# Mutating a nanobody against quinoa glutathione transferase

A tryptophan near the C-terminus is the landmark of this site on glutathione transferase from Chenopodium quinoa. The starting nanobody rests its framework on that ring, while its CDR loops spread over a mostly helical surface.

Target sequence: MANIVVWMEVKAHRFDPIATKLIHELLFTDFFGKEIDNAFVEENEAQLAKVLDVYKARLAMSKYLACKYFTLADLDHMPALQYLMRTKVKQLIDERPHVSAWCKDGLTRLAWEKVWALQEKRLKWLN

Starting nanobody: QVQLQESGGGLVQAGGSLRLSCAASGNTFGLDFMGWYRQAPGKEREFVAAIDSGGETNYADSVKGRFTISRDNAKNTVYLQMNSLKPEDTAVYYCASIAYGYWGQGTQVTVSS

A model of the two together, with the target as the first chain:
Amino acid sequence: MANIVVWMEVKAHRFDPIATKLIHELLFTDFFGKEIDNAFVEENEAQLAKVLDVYKARLAMSKYLACKYFTLADLDHMPALQYLMRTKVKQLIDERPHVSAWCKDGLTRLAWEKVWALQEKRLKWLN
Amino acid sequence: QVQLQESGGGLVQAGGSLRLSCAASGNTFGLDFMGWYRQAPGKEREFVAAIDSGGETNYADSVKGRFTISRDNAKNTVYLQMNSLKPEDTAVYYCASIAYGYWGQGTQVTVSS
Repeated sequence: MANIVVWMEVKAHRFDPIATKLIHELLFTDFFGKEIDNAFVEENEAQLAKVLDVYKARLAMSKYLACKYFTLADLDHMPALQYLMRTKVKQLIDERPHVSAWCKDGLTRLAWEKVWALQEKRLKWLN
Repeated sequence: QVQLQESGGGLVQAGGSLRLSCAASGNTFGLDFMGWYRQAPGKEREFVAAIDSGGETNYADSVKGRFTISRDNAKNTVYLQMNSLKPEDTAVYYCASIAYGYWGQGTQVTVSS
């Protein structure tokens, strides 16, 4: 479906570059013996806010990104969202009610919770 | 979206060396945090080494000083140089994109005494 592909491309080119930088900086810098660069975080938070405004506008008109039901376009975001919701970036999502609702809907799905439980065990070995 | 393919495993005598490679293909976005894990028979998968996009590394205590992780960003490839190998290093070694939870199929390393 063309909308699914479009939103997967939005994820890959707009969302992921910023989300990955924030996840790495906020959750994994200590693991690599580095300190958090707060200016870098602030810059990427501002850029993420712009991306989330695009998501906000779409999710105000549709329960899910690509269409009226949950698709791969939504599912692809869950790994990054699970990490981000553990950081101060959660505030950027929570202040956008439609984005927050969409995020919580995806993260509470039973199939995703099982996948995350396996991922979380693996991450404990890094900490 | 991302495919990880390990190579370079095999049989080696204790004290020997091996170099593992992990080639990434497909949509390679999100390979900033790469690592190696290993799983011996009957044991849980354990962390071995990790590298970030800037080349900073972290190692499990059991391999520090013996193993070196490195990367070639132009080739989207991560390496694990394993020196002074011990029988307890025998395991299937997995390459991982840790932030995205992608795993390779694994490559067998067997260290004979």

Every structure here is modelled, and every effect comes from comparing predicted interfaces, not from measurement. Numbering is sequential along each chain rather than by an antibody scheme. Each step mutates the template, meaning the best nanobody so far.

## Step 1: Glu56→Tyr

Glu56→Tyr in CDR2 gives a predicted gain and becomes the template. Both side chains lie against target Phe32 and Lys34, so the partners stay the same. An aromatic ring probably suits the phenylalanine and the lysine's hydrocarbon stem better than a carboxylate does.

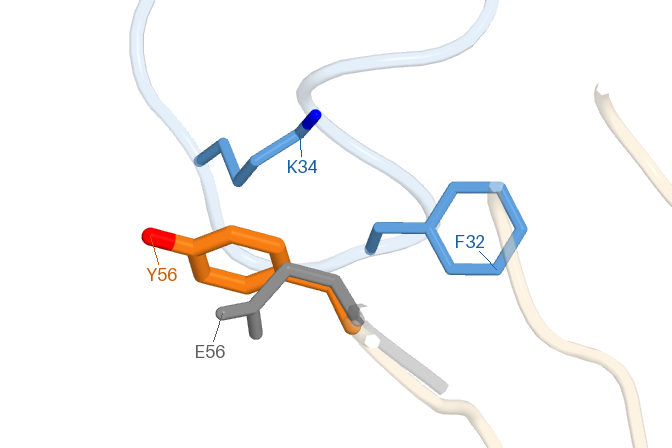
Glu56→Tyr, with the old side chain in gray, the new one in orange and target Phe32 and Lys34 in blue. Only one of the repeated predictions is pictured each time, with dashes for its possible hydrogen bonds; only those that persist from model to model count as bonds in the text.

## Step 2: Ala50→Ser and Tyr56→Trp

Combining Ala50→Ser and Tyr56→Trp in CDR2 brings a large predicted loss. In the template, Ala50 sits against target Phe31 and Phe32, and Tyr56 against Phe32 and Lys34. The variant has no reliable placement. A hydroxyl beside those rings or an oversized indole could be responsible.

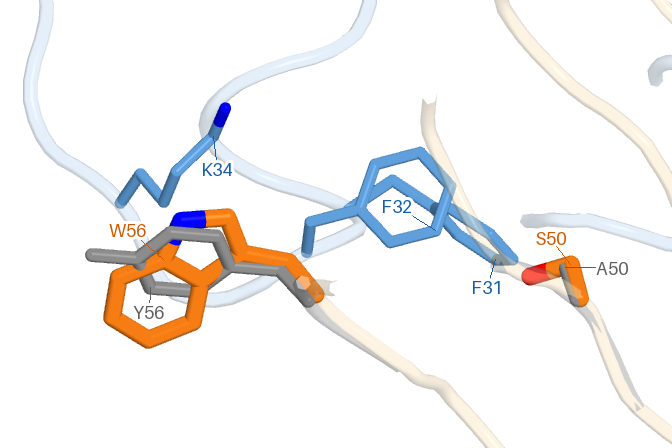
Ala50→Ser and Tyr56→Trp overlaid on the template pose, near target Phe31, Phe32 and Lys34.

## Step 3: Tyr100→Pro and Gly101→Asn

With Tyr100→Pro and Gly101→Asn in CDR3, the nanobody ranks far lower. Tyr100, initially hydrogen-bonded to target Thr20, only grazes Thr20, Ile23, Pro79, Ala80 and Gln119 in this template, while Gly101 brushes Gln119 and Arg122. The variant cannot be placed confidently, perhaps because adding proline and removing glycine restricts the loop.

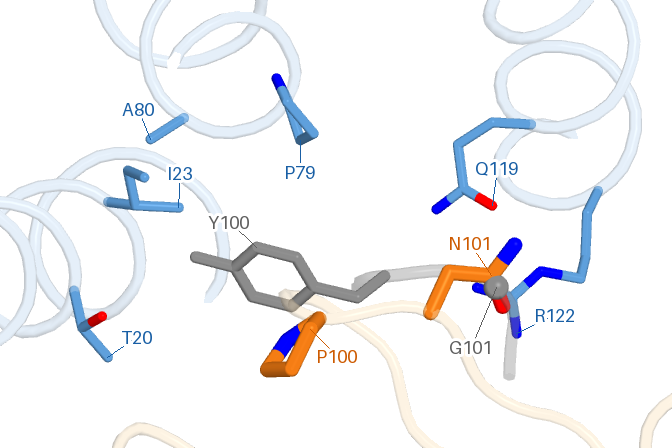
Tyr100→Pro and Gly101→Asn overlaid on the template pose, near target Thr20, Pro79, Gln119 and Arg122.

## Step 4: Ala50→Tyr and Tyr100→Ser

The pair Ala50→Tyr and Tyr100→Ser underperforms badly in silico. No dependable pose emerges. Tyrosine may crowd target Phe31 and Phe32 where alanine fits, and serine removes the ring near target Ile23 and Pro79, but the two effects cannot be separated.

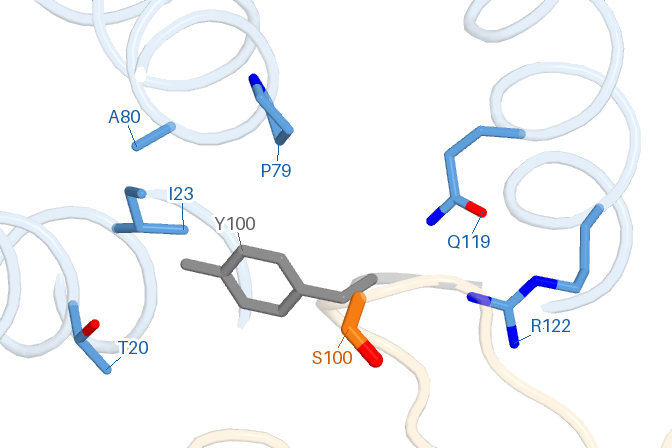
Tyr100→Ser overlaid on the template pose, near target Thr20, Ile23, Pro79 and Ala80.

## Step 5: Ala50→Met

On its own, Ala50→Met produces a large predicted loss. Alanine's contact with target Phe31 and Phe32 gives way to an uncertain pose. Methionine is hydrophobic too, so the likely problem is size: there seems to be room for little beyond a methyl group.

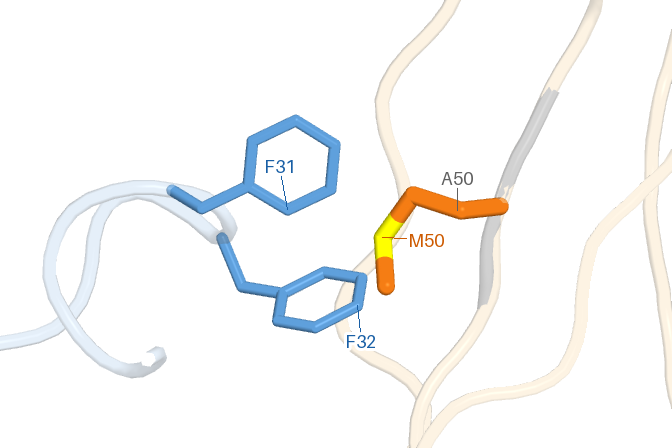
Ala50→Met overlaid on the template pose, beside target Phe31 and Phe32.

## Step 6: Asp52→Val

Asp52→Val in CDR2 ranks far lower than the template. The aspartate touches target Phe32 and forms a salt bridge with Lys34, whereas the valine variant finds no convincing position. Valine cannot pair with a positive charge, which plausibly explains the drop.

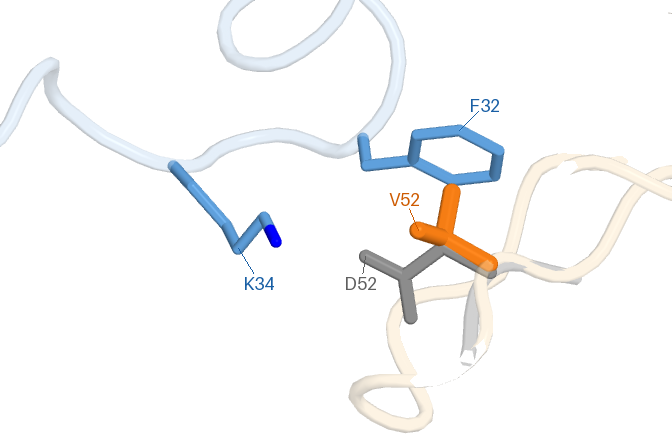
Asp52→Val overlaid on the template pose, beside target Phe32 and Lys34.

## Step 7: Ile98→Pro and Tyr100→Leu

Ile98→Pro with Tyr100→Leu in CDR3 is a large predicted loss. Template Ile98 leans on target Leu126 and hydrogen-bonds to Gln119 through its backbone; the variant's pose is unresolved. Proline lacks an amide hydrogen and constrains the backbone, so it may upset that bond, though losing the ring at position 100 could also matter.

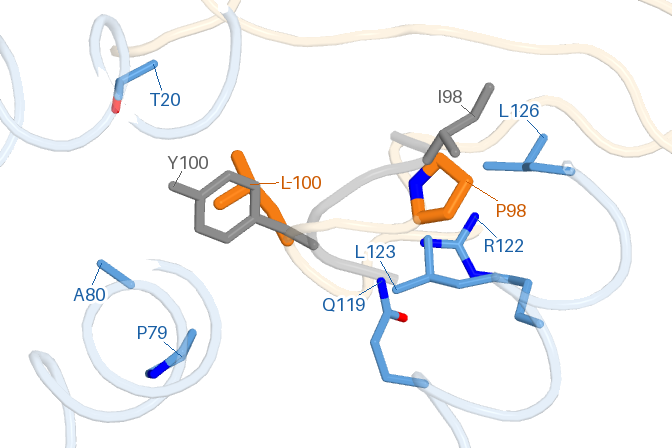
Ile98→Pro and Tyr100→Leu overlaid on the template pose, near target Pro79, Gln119 and Leu126.

## Step 8: Phe29→Tyr and Phe33→Tyr

Phe29→Tyr and Phe33→Tyr in CDR1 leave the ranking essentially level, so the template stays. Tyr33 keeps target Phe28 and Phe32 and adds His24, while position 29 lets go of Pro17. In the framework, Arg45 loses target Trp125 and Phe47 loses Leu126. The added and lost contacts may offset each other.

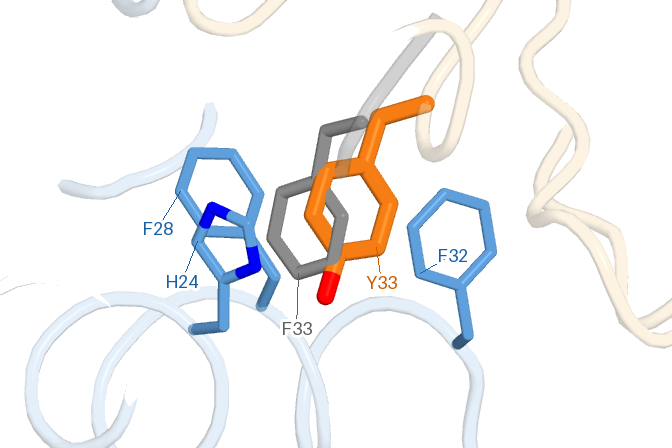
Phe33→Tyr beside target His24, Phe28 and Phe32.

## Step 9: Asp52→Phe

Asp52→Phe underperforms by a wide margin in silico. Although a ring could in principle stack on target Phe32, no trustworthy pose results. As with valine, the salt bridge to target Lys34 becomes impossible, suggesting that this position needs charge or polarity despite its aromatic neighbour.

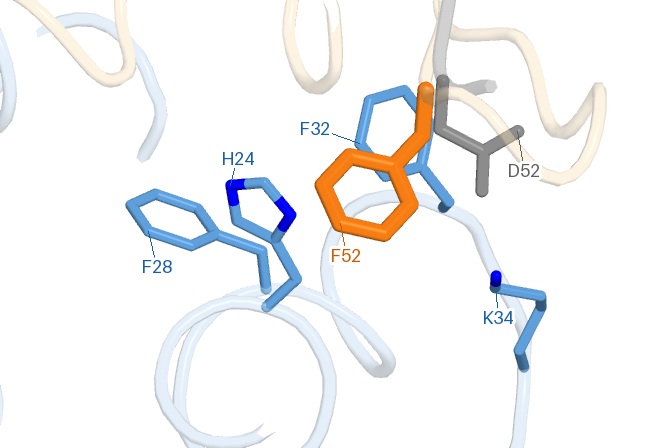
Asp52→Phe overlaid on the template pose, near target His24, Phe28, Phe32 and Lys34.

## Step 10: Phe33→Leu and Tyr100→Phe

Together, Phe33→Leu and Tyr100→Phe outperform the template in silico, and both are carried forward. Leu33 retains target Phe28 and Phe32 and also reaches His24. Phe100 settles against target Ala80, which tyrosine only skims. Dropping the hydroxyl may suit this largely nonpolar patch, but neither mutation is tested alone.

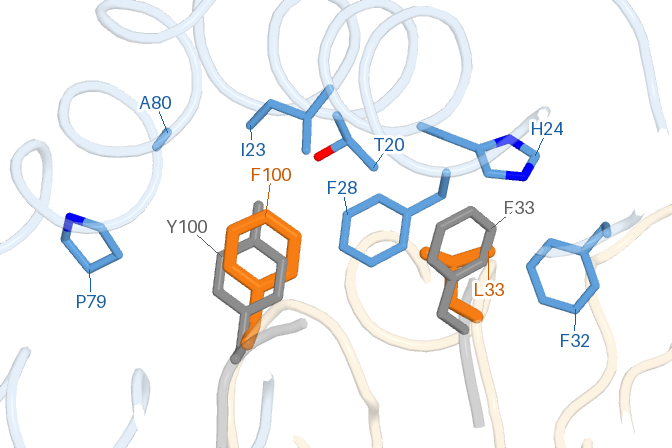
Phe33→Leu and Tyr100→Phe with target His24, Phe28, Phe32 and Ala80.

## Step 11: Leu33→Thr and Asn58→Tyr

Leu33→Thr plus Asn58→Tyr ranks far lower. In the template, Leu33 covers target His24, Phe28 and Phe32, and Asn58 in CDR2 rests on Phe31 and hydrogen-bonds to its backbone. The variant has no reliable pose. Threonine offers less nonpolar surface, and tyrosine is probably too long to reproduce that bond.

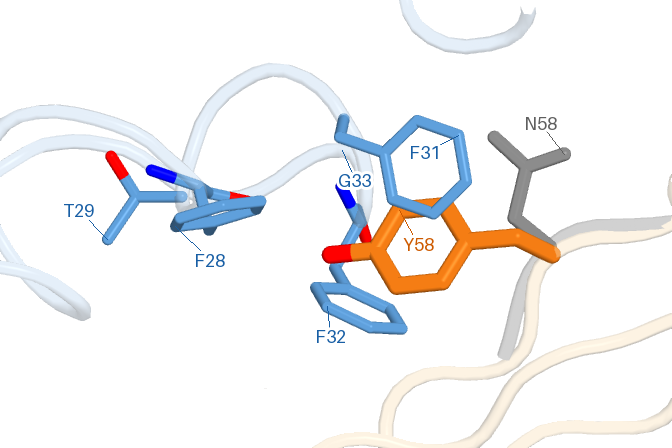
Asn58→Tyr overlaid on the template pose, near target Phe28, Phe31 and Phe32.

## Step 12: Tyr56→Arg and Phe100→Thr

Introducing Tyr56→Arg and Phe100→Thr causes a large predicted loss. The rings facing target Phe32 and Lys34 on one side and Ala80 on the other are gone, and the placement becomes uncertain. Arginine might repel the lysine, while threonine may be too short to replace phenylalanine.

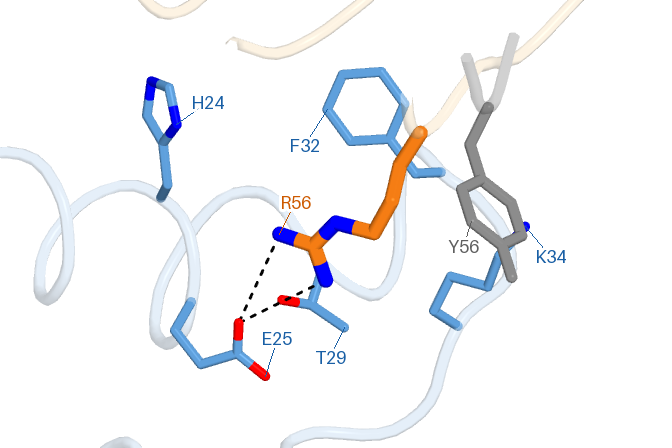
Tyr56→Arg near target His24, Glu25, Phe32 and Lys34.

## Step 13: Gly30→Tyr and Leu33→Phe

Gly30→Tyr with the reversion Leu33→Phe ranks higher and becomes the template. Gly30 has no steady partner, whereas Tyr30 hydrogen-bonds to target Lys11 and Asp16 and lies against Asp16 and Thr20. Phe33 gives up target His24 but touches Phe28, Phe31, Phe32 and Leu126.

Elsewhere, binder Asn27 gains a hydrogen bond to Asp16, and Phe100 reaches Thr20. Tyrosine's ring and hydroxyl plausibly extend CDR1 onto this polar stretch of helix, although the restored phenylalanine may share the credit.

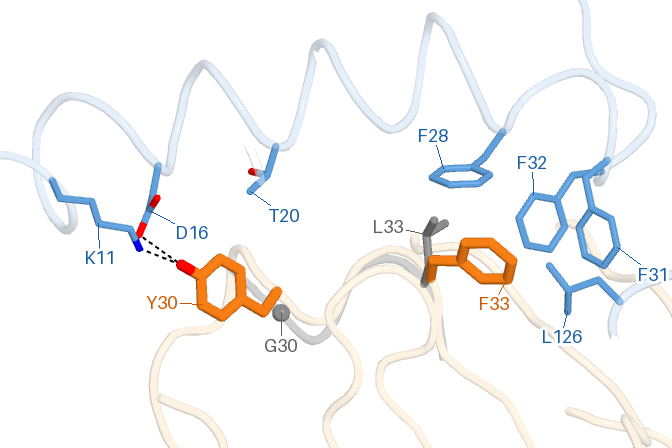
Gly30→Tyr and Leu33→Phe with target Lys11, Asp16, Thr20, Phe28, Phe31 and Phe32.

## Step 14: Phe29→Leu and Ala50→Val

The variant carrying Phe29→Leu and Ala50→Val underperforms heavily in silico. Template Phe29 now rests on target Pro17 and Thr20, with a backbone hydrogen bond to the latter, but the variant cannot be positioned with confidence. Branched valine may crowd target Phe31 and Phe32, and leucine may add a cost of its own.

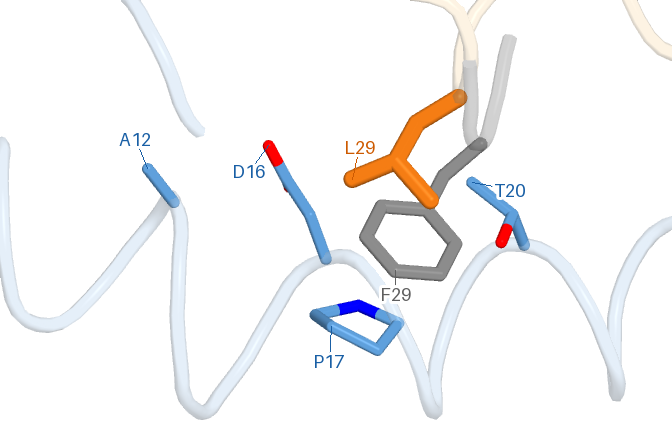
Phe29→Leu near target Ala12, Asp16, Pro17 and Thr20.

## Step 15: Phe29→Ile and Tyr30→Leu

Phe29→Ile and Tyr30→Leu in CDR1 give a predicted loss. Ile29 keeps target Pro17 but loses Thr20, including the backbone bond, and Leu30 has no steady contact. Leucine's side chain cannot hydrogen-bond to target Lys11 or Asp16, so hydrophobicity alone seems insufficient here.

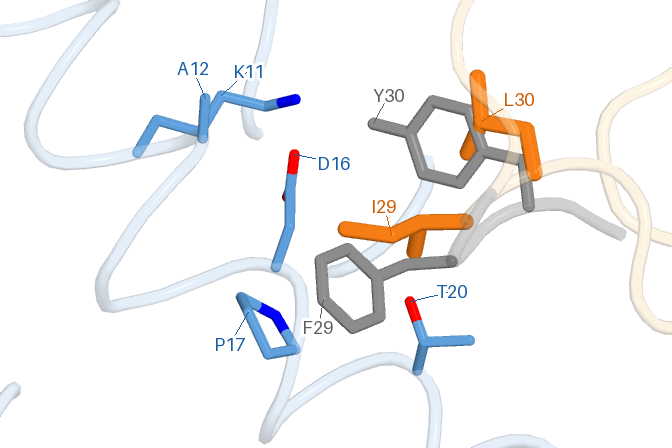
Phe29→Ile and Tyr30→Leu near target Lys11, Asp16, Pro17 and Thr20.

## Step 16: Tyr56→Val and Phe100→Gly

With Tyr56→Val and Phe100→Gly, the design ranks far lower. Val56 still meets target Phe32 and Lys34, but Gly100 merely brushes Pro79, where phenylalanine covers Thr20, Ile23 and Pro79. Backbone hydrogen bonds from binder Ile98 to Gln119 and Ala99 to Tyr83 disappear, as does the contact of Asp52 with target His24. The ring may help hold CDR3 in place, though valine could contribute to the drop.

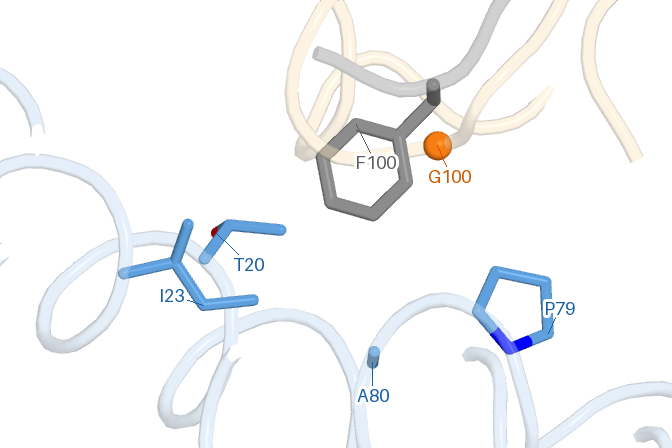
Phe100→Gly near target Thr20, Ile23, Pro79 and Ala80.

## Step 17: Tyr30→Gln and Phe100→Asn

Pairing Tyr30→Gln with Phe100→Asn yields a large predicted loss. No credible pose remains. Both amides can form hydrogen bonds, but they probably cannot replace the broad ring surfaces lying on target Asp16, Thr20, Ile23 and Pro79.

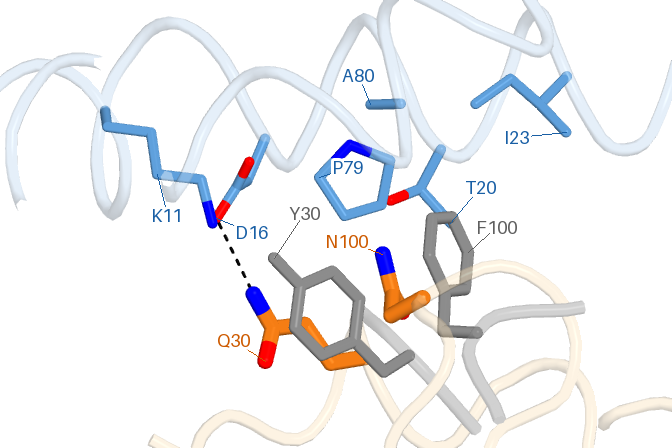
Tyr30→Gln and Phe100→Asn near target Lys11, Asp16, Thr20, Ile23 and Pro79.

## Step 18: Asn27→Lys and Phe29→Leu

Asn27→Lys alongside Phe29→Leu underperforms in silico. Asparagine's hydrogen bond to target Asp16 is lost, and Lys27, despite its complementary charge, only grazes Ala12. Leu29 touches target Asp16 and Thr20 instead of Pro17 and Thr20. Binder Tyr30 no longer lies against Asp16 and Thr20, and Phe33 loses Leu126, suggesting a shift across CDR1.

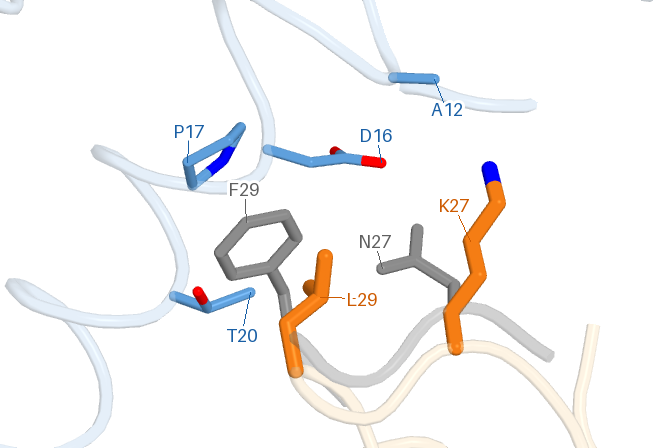
Asn27→Lys and Phe29→Leu near target Ala12, Asp16, Pro17 and Thr20.

## Step 19: Phe100→Met and Gly101→Thr

Phe100→Met with Gly101→Thr ranks far lower. Met100 leaves target Thr20, Ile23 and Pro79 and just skims Gln119, against which Thr101 now sits. Binder Ala99 loses target Phe28 and its backbone bond to Tyr83, and Asn27 loses its bond to Asp16. Either flexible methionine or the added bulk at position 101 could be displacing CDR3.

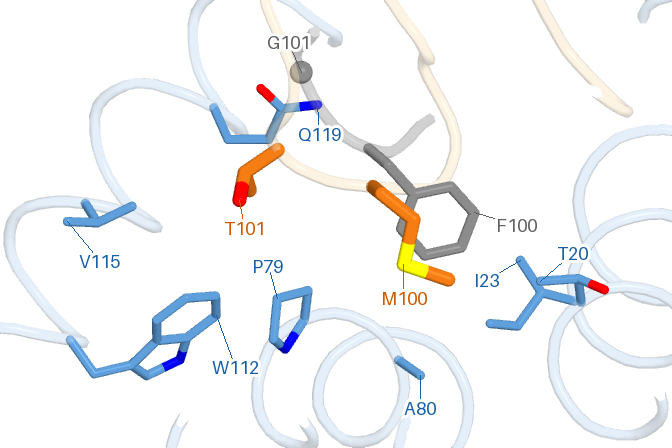
Phe100→Met and Gly101→Thr near target Thr20, Ile23, Pro79 and Gln119.

## The resulting design: Gly30→Tyr, Glu56→Tyr and Tyr100→Phe

The best design overall is the template from step 13, with position 33 back at its original phenylalanine. It ranks far higher than the start, although its predicted interface is only moderately confident.

Final sequence: QVQLQESGGGLVQAGGSLRLSCAASGNTFYLDFMGWYRQAPGKEREFVAAIDSGGYTNYADSVKGRFTISRDNAKNTVYLQMNSLKPEDTAVYYCASIAFGYWGQGTQVTVSS

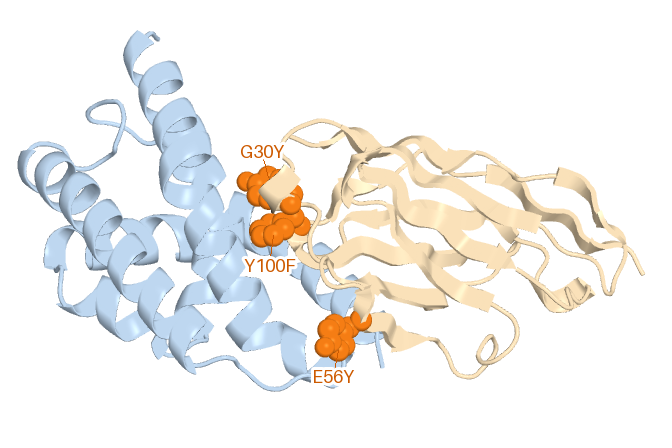
The final complex, with the target pale blue, the nanobody pale orange and its Tyr30, Tyr56 and Phe100 side chains as orange spheres.

## What this target wants from a binder

Around target Phe28, Phe31, Phe32 and Lys34, the predictions favor a sizeable hydrophobic residue at binder position 33, alanine at 50, aspartate at 52 and tyrosine at 56. The last three have support from single mutations. Binder Asn58 adds a hydrogen bond to the target backbone.

Along target Lys11 to Thr20, they favor binder Asn27, Phe29 and Tyr30, which combine rings with hydrogen bonds. In CDR3 they favor Phe100 against target Thr20, Ile23 and Pro79, with Gly101 beside it and the backbone of Ile98 and Ala99 bonding to Gln119 and Tyr83. These preferences rest on paired mutations and are less certain. Framework Tyr37, Arg45, Phe47 and Trp103 cover target Arg122, Trp125 and Leu126, but are never varied.

The predictions argue against enlarging position 50, putting a hydrophobic residue at 52, placing proline at 98 or 100, and removing the rings at 29, 30 or 100.